# Sequence variants of a minibinder against a phosphatase-like domain

The target is the beta-lactamase hydrolase-like protein phosphatase-like domain-containing protein from Pseudomonadota.

Target sequence: MTLHYKWLTQTVATAAQIHPGDLPAIAAHGFKTLINNRPDGEGGPNQPTSKELEEAAREHGIAYVYLPVVPMRYTREQVEAMAQHLKTAATPVLAFCRSGARTEQLFHFTQQLG

Starting binder sequence: GELSPAAREMLRRIQDFAENLEEIFNEQWDELQGGDEERRRRETREEREERRRRFRRLFMAAAEIELEAMREDLQREIRQQ

Predicted complex (target, then binder):
Amino acid sequence: MTLHYKWLTQTVATAAQIHPGDLPAIAAHGFKTLINNRPDGEGGPNQPTSKELEEAAREHGIAYVYLPVVPMRYTREQVEAMAQHLKTAATPVLAFCRSGARTEQLFHFTQQLG
Amino acid sequence: GELSPAAREMLRRIQDFAENLEEIFNEQWDELQGGDEERRRRETREEREERRRRFRRLFMAAAEIELEAMREDLQREIRQQ
């Protein structure tokens, strides 16, 4: 199973939708934390739920964070929460949404805090 | 029509997003950038306008990507019905 992701920094990467079956590969690549920025239900019934992904992550010793954001409707509170997670999470971090675009934009805003 | 409830909801979200991009942009600007009173006191109107133009370019690029992704999800849902 091939895992596709893009490094934003030496410790943070982004990806498109993650499925429970990706967790073995995520673990094998050394990721310690998985952050899910995609609201449950957004892609319909075939989108894995946060609960399914949390369970899969637990099974592979990966910390799991659910911080859903709606595309282009970020709040300051969400940006601050993401920044806090990135500061305290075990690294490397893999964060994802539908395509990775939201996560990358959210990451950009976390770098502008202050 | 013949769309499943899930596909119908996906379509509504796509249409709402596309039809309201300017309003969404203005809300995002106000939430994340434009409400910073200290920064507004320090910058000229021209500097603020340029900052807003840069923000708009990034916003629109991300919006195009997300809209295409939403359309792809809808098509996948329809094919499975």
């Amino acid at each position: 199973m091939t895992l596709h992701y893009k490094w934003l920094t030496q410790t943070v990467a982004t990806a498109a939708q993650i499925h429970p079956g990706d967790l073995p590969a995520i673990a094998a690549h050394g990721f310690k934390t998985l952050i899910n920025n995609r609201p449950d239900g957004e892609g319909g019934p075939n989108q894995p739920t946060s609960k399914e992904l949390e369970e899969a992550a637990r099974e592979h010793g990966i910390a799991y964070v659910y911080l859903p954001v709606v595309p282009m409707r970020y709040t300051r509170e969400q940006v601050e929460a993401m920044a806090q997670h990135l500061k305290t999470a075990a690294t490397p971090v893999l964060a994802f949404c539908r395509s990775g675009a939201r996560t990358e934009q959210l990451f950009h805003f976390t770098q502008q805090l202050g | 029509g013949e769309l499943s409830p899930a596909a119908r909801e996906m379509l509504r979200r796509i249409q709402d997003f596309a039809e309201n991009l300017e309003e969404i942009f203005n809300e995002q600007w106000d939430e994340l950038q434009g409400g910073d009173e200290e920064r507004r006191r320090r910058e000229t109107r021209e500097e603020r306008e340029e900052r807003r133009r840069r923000f708009r370019r990034l916003f629109m690029a991300a919006a195009e990507i997300e809209l295409e992704a939403m359309r792809e999800d809808l098509q996948r849902e329809i094919r499975q019905q």

All structures and mutational effects described here are computed predictions, not measurements.

## Trial 1: D73A/E77A

The starting design is the first template, the sequence to which mutations are applied. On its helix 4, Asp73 forms salt bridges with target Arg38 and Arg98, while Glu77 grazes target Pro45. Replacing both with alanine is expected to weaken the complex, so the template stands.

Neither alanine keeps a steady contact, although binder Leu58 now meets target His108. The lost salt bridges are the likeliest cause, but the mutations are not tested separately.

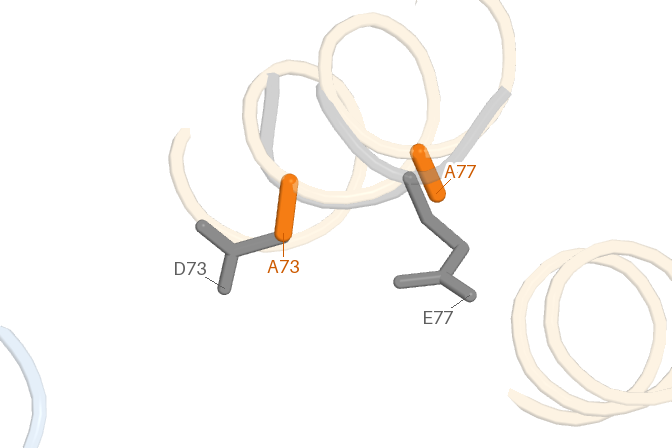
D73A/E77A, with the old binder laid onto the new pose, old side chains gray and new ones orange; target residues, blue in these close-ups, are too distant to appear. Each close-up shows one of several predicted models, with close polar atoms joined by dashes; only those that persist from model to model count as bonds in the text.

## Trial 2: F55I

Binder Phe55, on helix 4, rests against target Phe109. With isoleucine here, predicted binding is looser than the template's, and phenylalanine stays.

Ile55 has no steady partner. Binder Gln28 gains Phe109 but stops packing against target Met72 and Arg73, and binder Leu32 leaves target Tyr74. The aromatic ring probably supplies a reach that the shorter, branched side chain lacks.

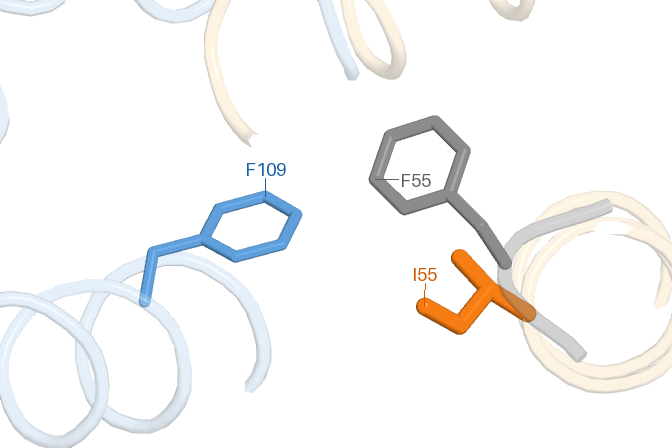
F55I beside target Phe109.

## Trial 3: A6V/L58D

Binder Ala6, on helix 1, has no steady contact, and Leu58, on helix 4, only brushes target Gln105 and His108. With valine and aspartate in their places, the modelled interaction is reinforced, and this variant becomes the template.

Val6 reaches target Pro45, Asp58 has no lasting partner, and binder Ile65 loses target Ala101. The added nonpolar contact with proline may explain the gain, though neither mutation can be credited alone.

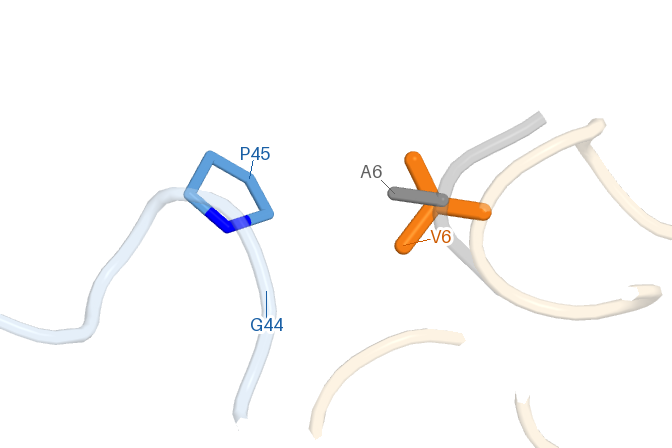
A6V beside target Gly44 and Pro45.

## Trial 4: D30T/L32R

On binder helix 2, Asp30 makes no consistent contact, while Leu32 lies against target Phe109. In this model, D30T/L32R appears to leave the binder worse at binding, and the pair is dropped.

Thr30 remains unengaged and Arg32 still touches Phe109. Binder Asp73 and Glu77 gain contacts with target Gly43 and Pro45, respectively. Placing a charge in a hydrophobic patch may be costly, but so may threonine, which generally suits helices poorly.

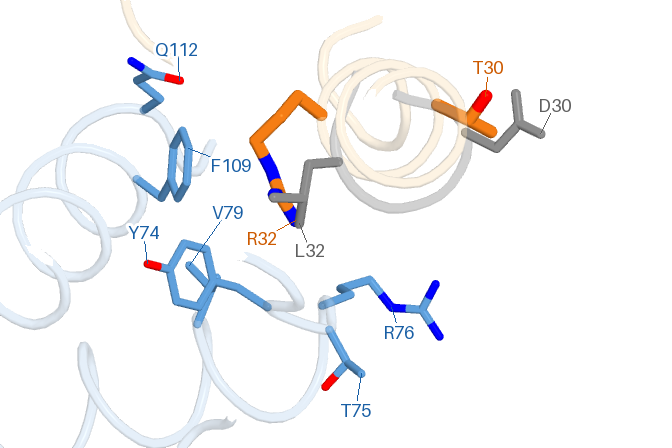
D30T/L32R with target Tyr74, Thr75, Arg76, Val79, Phe109 and Gln112.

## Trial 5: Q28I

Binder Gln28, on helix 2, lies along target Met72, Arg73 and Tyr74 and hydrogen-bonds to the Tyr74 backbone. Q28I is expected to weaken the complex greatly, so glutamine is retained.

Ile28 touches target Tyr74 and Phe109, and nearby residues gain some packing, while binder Gln80 loses its hydrogen bond to target Asn46. An isoleucine side chain cannot hydrogen-bond to the loop backbone, and extra packing apparently does not compensate.

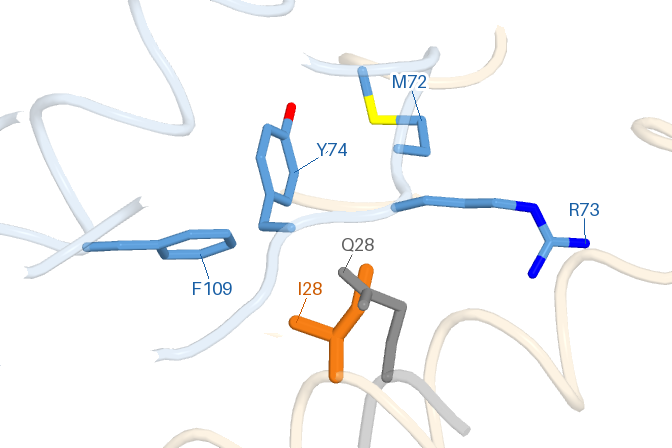
Q28I with target Met72, Arg73, Tyr74 and Phe109.

## Trial 6: E31V/Q80N

Binder Glu31, on helix 2, contacts target Thr75 and makes backbone hydrogen bonds with target Arg76, although it sits near the like-charged target Glu77. Binder Gln80, on helix 4, hydrogen-bonds to target Asn46. E31V/Q80N is predicted to bind more loosely than the template and is set aside.

Val31 keeps only the Thr75 contact, and the shorter Asn80 scarcely reaches Asn46. The lost hydrogen bonds, at either site or both, probably outweigh any relief of charge repulsion.

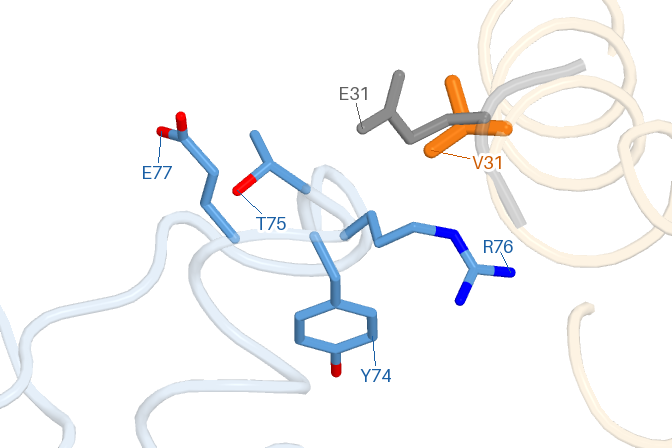
E31V with target Tyr74, Thr75, Arg76 and Glu77.

## Trial 7: Q28F/L32S

On binder helix 2, Gln28 holds the target loop from Met72 to Tyr74, and Leu32 touches target Phe109. With Q28F/L32S, the predicted interaction is severely undermined, and the template is unchanged.

The binder cannot be placed reliably, so its new contacts are unknown. On chemical grounds, phenylalanine cannot supply glutamine's hydrogen bond, and serine gives up leucine's hydrophobic surface. Either could contribute.

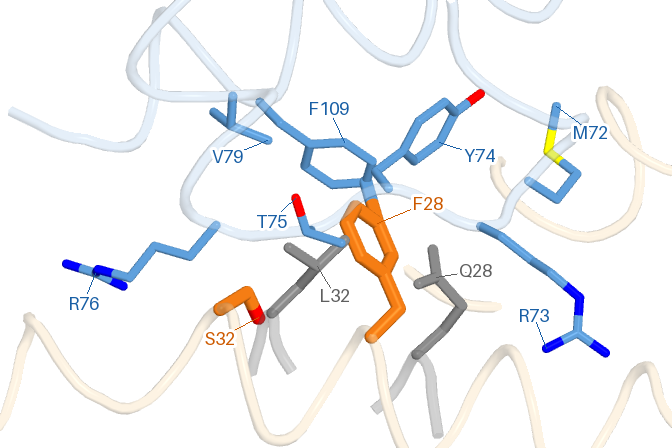
Q28F/L32S with target Met72 through Arg76, Val79 and Phe109.

## Trial 8: E50R

Binder Glu50, on helix 4, has no steady target partner. In this model, E50R appears to leave binding no better or worse, and it is not carried forward.

Arg50 is equally unengaged, which probably explains why even a charge reversal is tolerated.

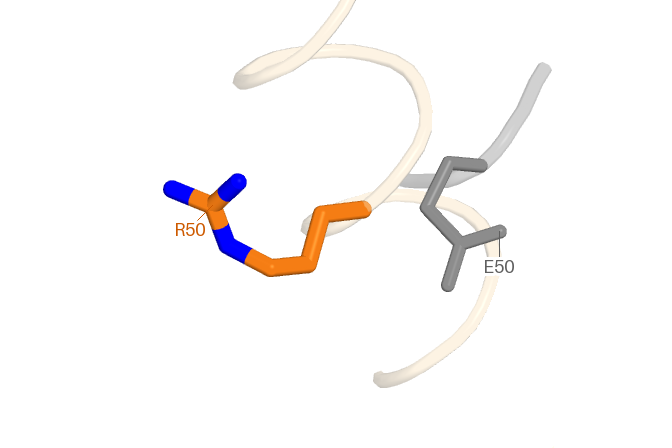
E50R, with no target residue near enough to draw.

## Trial 9: D16E

Binder Asp16, on helix 1, makes marginal contact with target Arg73. D16E is expected to leave the strength of the complex about the same, and the template keeps aspartate.

Glu16 forms no steady contact. Preserving the charge at a lightly engaged position plausibly changes little.

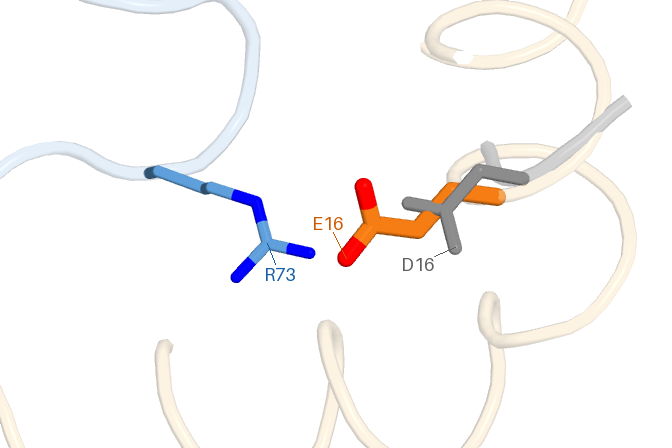
D16E beside target Arg73.

## Trial 10: F59I

Binder Phe59, on helix 4, presses against target Met72. The prediction for F59I is a looser complex than the template forms, so it is not kept.

Ile59 only skims target Met72 and Gln105. Binder Ile65 regains target Ala101, but binder Met10 and Gln80 lose target Gly43 and Asn46, respectively. Isoleucine seems too small to cover the methionine as the ring does.

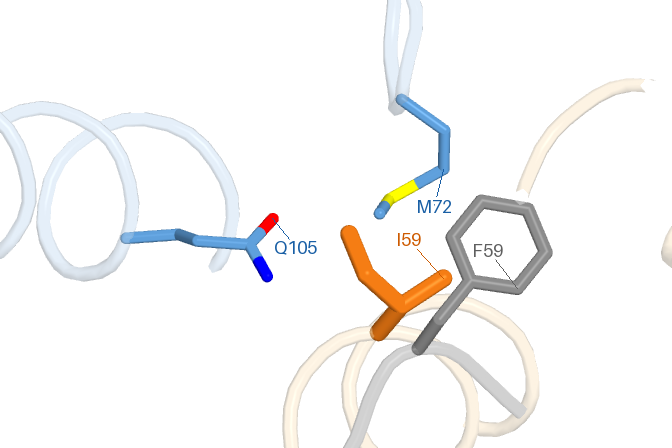
F59I with target Met72 and Gln105.

## Trial 11: F17L

Binder Phe17 also contacts target Met72, from helix 1. Owing to F17L, the computed interaction is reinforced, and the mutation joins the template.

Leu17 keeps the Met72 contact, and binder Glu66 now packs against that methionine too. A smaller side chain that is still hydrophobic may let the surrounding helices settle more closely around it.

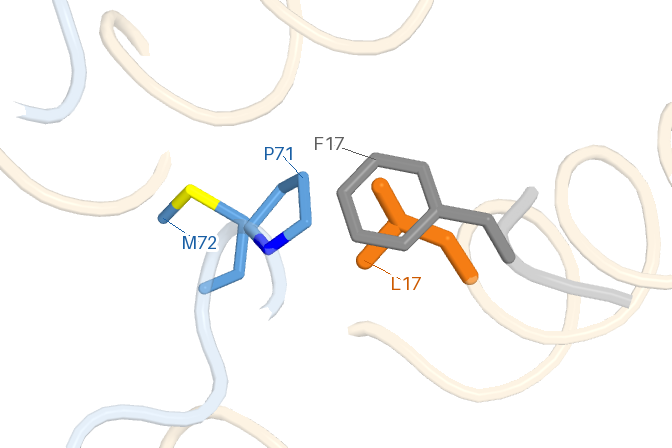
F17L with target Pro71 and Met72.

## Trial 12: L32I/A69E

In this template, Leu32 on helix 2 touches target Tyr74 and Phe109, and Ala69 on helix 4 touches target Arg98. In the model, L32I/A69E appears to leave the binder far worse at binding, and both mutations are discarded.

Ile32 keeps Phe109 but loses Tyr74, and binder Glu66 leaves target Met72. Glu69 still meets Arg98 and adds a hydrogen bond to target Ser99. Altered branching at position 32 or crowding at 69 could be responsible, but the contacts do not clearly explain so large a drop.

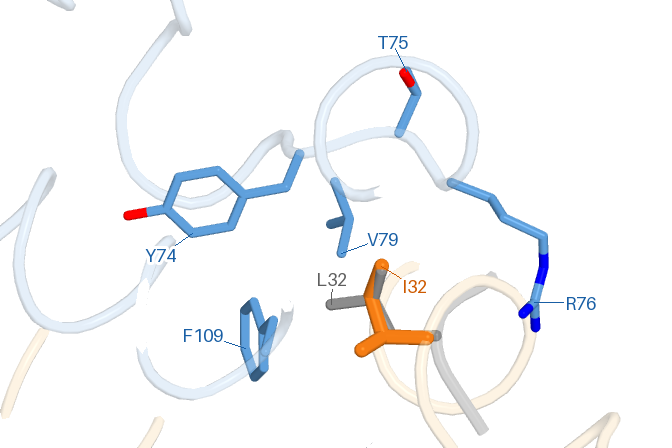
L32I with target Tyr74, Thr75, Arg76, Val79 and Phe109.

## Trial 13: E27R

Binder Glu27, on helix 2, forms a salt bridge with target Arg73. E27R is expected to weaken the complex, so glutamate stays.

Arg27 puts a positive charge near Arg73, and binder Glu66 loses target Met72. Exchanging attraction for repulsion is the likely cause. Unlike the reversal at position 50, this one faces a charged partner.

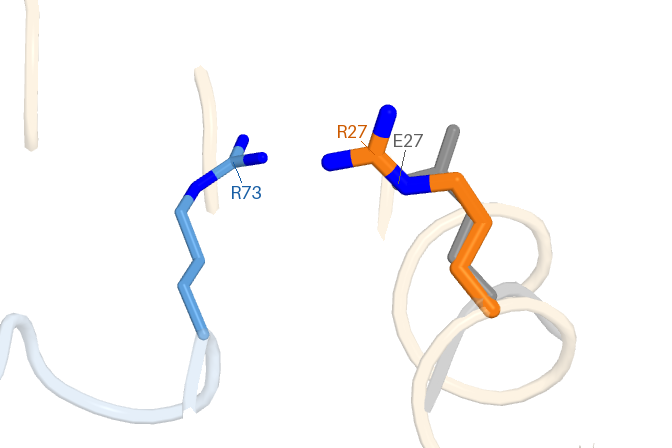
E27R beside target Arg73.

## Trial 14: A62V

Binder Ala62, on helix 4, touches target Met72. A62V is predicted to bind more tightly than the template and is carried forward.

Val62 retains Met72 and also reaches Ala101 and Gln105 on a target helix, while binder Glu66 adds packing against target Arg102. Valine's extra methyl groups probably fill space that alanine leaves open.

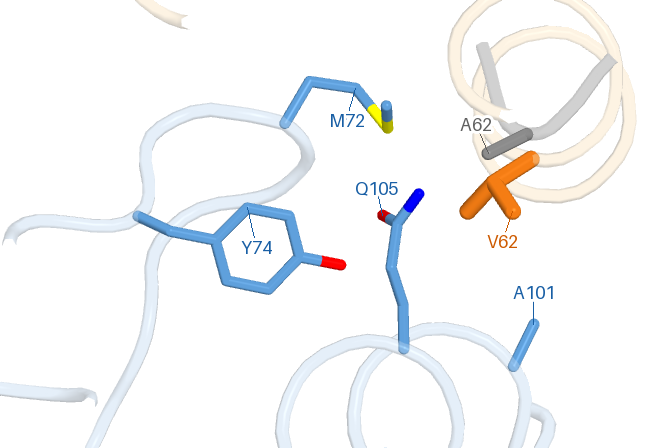
A62V with target Met72, Tyr74, Ala101 and Gln105.

## Trial 15: I65T

Binder Ile65, one turn along helix 4, sits against target Ala101 in the current template. With I65T, the modelled interaction is greatly undermined, and isoleucine remains.

Thr65 makes no steady contact, and neighbouring Glu66 loses its packing against target Met72 and Arg102. The smaller, more polar residue probably loosens this whole patch.

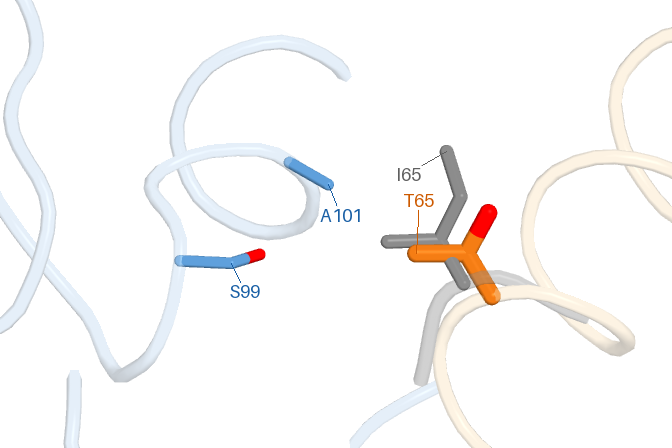
I65T with target Ser99 and Ala101.

## Trial 16: R40E/V62A

Binder Arg40, on helix 3, has no regular target contact, whereas Val62 on helix 4 spans target Met72, Ala101 and Gln105. In this model, R40E/V62A appears to make binding worse, and the template stands.

Glu40 finds no partner, and Ala62 reaches only Met72. Binder Ile65 and Glu66 lose packing against target Ala101 and Arg102, respectively, though binder Gly34 gains a backbone hydrogen bond to target Arg76. Because trial 14 isolates the opposite change at position 62, losing valine is the likely cause.

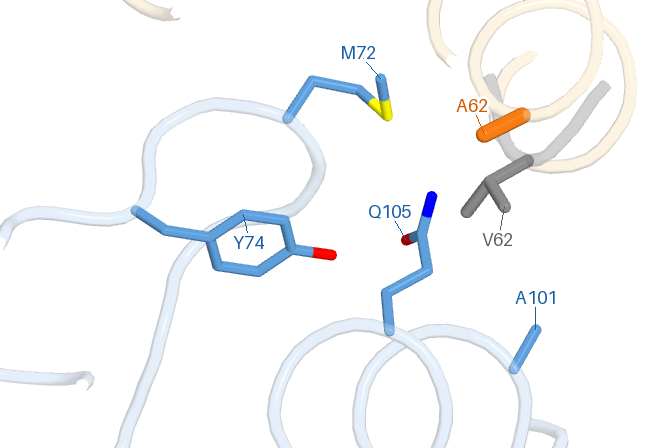
V62A with target Met72, Tyr74, Ala101 and Gln105.

## The final design: A6V/F17L/L58D/A62V

The best design is the template established in trial 14. It has a confidently modelled interface and is predicted to bind far better than the starting design.

Final sequence: GELSPVAREMLRRIQDLAENLEEIFNEQWDELQGGDEERRRRETREEREERRRRFRRDFMAVAEIELEAMREDLQREIRQQ

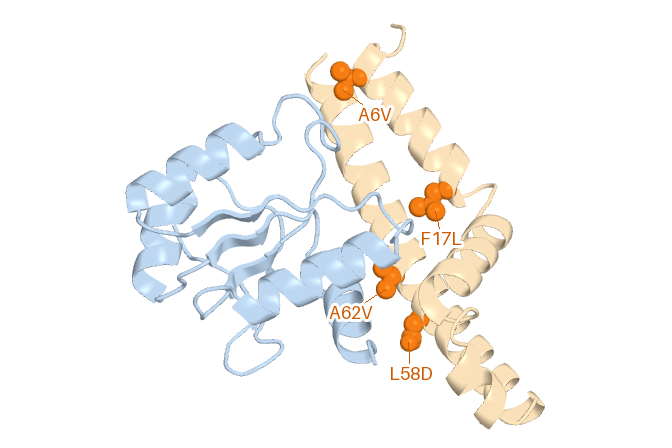
The final complex, with the target pale blue, the binder pale orange and side chains that differ from the start shown as orange spheres.

## What this target wants from a binder

The predictions favor closely fitted hydrophobic side chains around target Met72 and Ala101: binder Leu17, Phe59, Val62 and Ile65. Size must suit each position, since 17 benefits from a smaller residue, 62 benefits from a larger one, and 59 prefers its ring to isoleucine. At target Phe109, they favor binder Phe55 and probably Leu32, although position 32 is changed only in pairs. Binder Val6 and Asp58 are favored together, but neither has a steady contact in the final model.

Among polar positions, the predictions favor binder Gln28 for its hydrogen bond to the target Tyr74 backbone, and the acidic Glu27 opposite target Arg73. Paired mutations also suggest keeping binder Asp73 against target Arg38 and Arg98, binder Glu31 against target Arg76, and binder Gln80 against target Asn46.

The changes to avoid, according to these predictions, are a hydrophobic residue at binder position 28, a positive charge at 27, isoleucine in place of the rings at 55 and 59, a small polar residue at 65, and the combination L32I/A69E.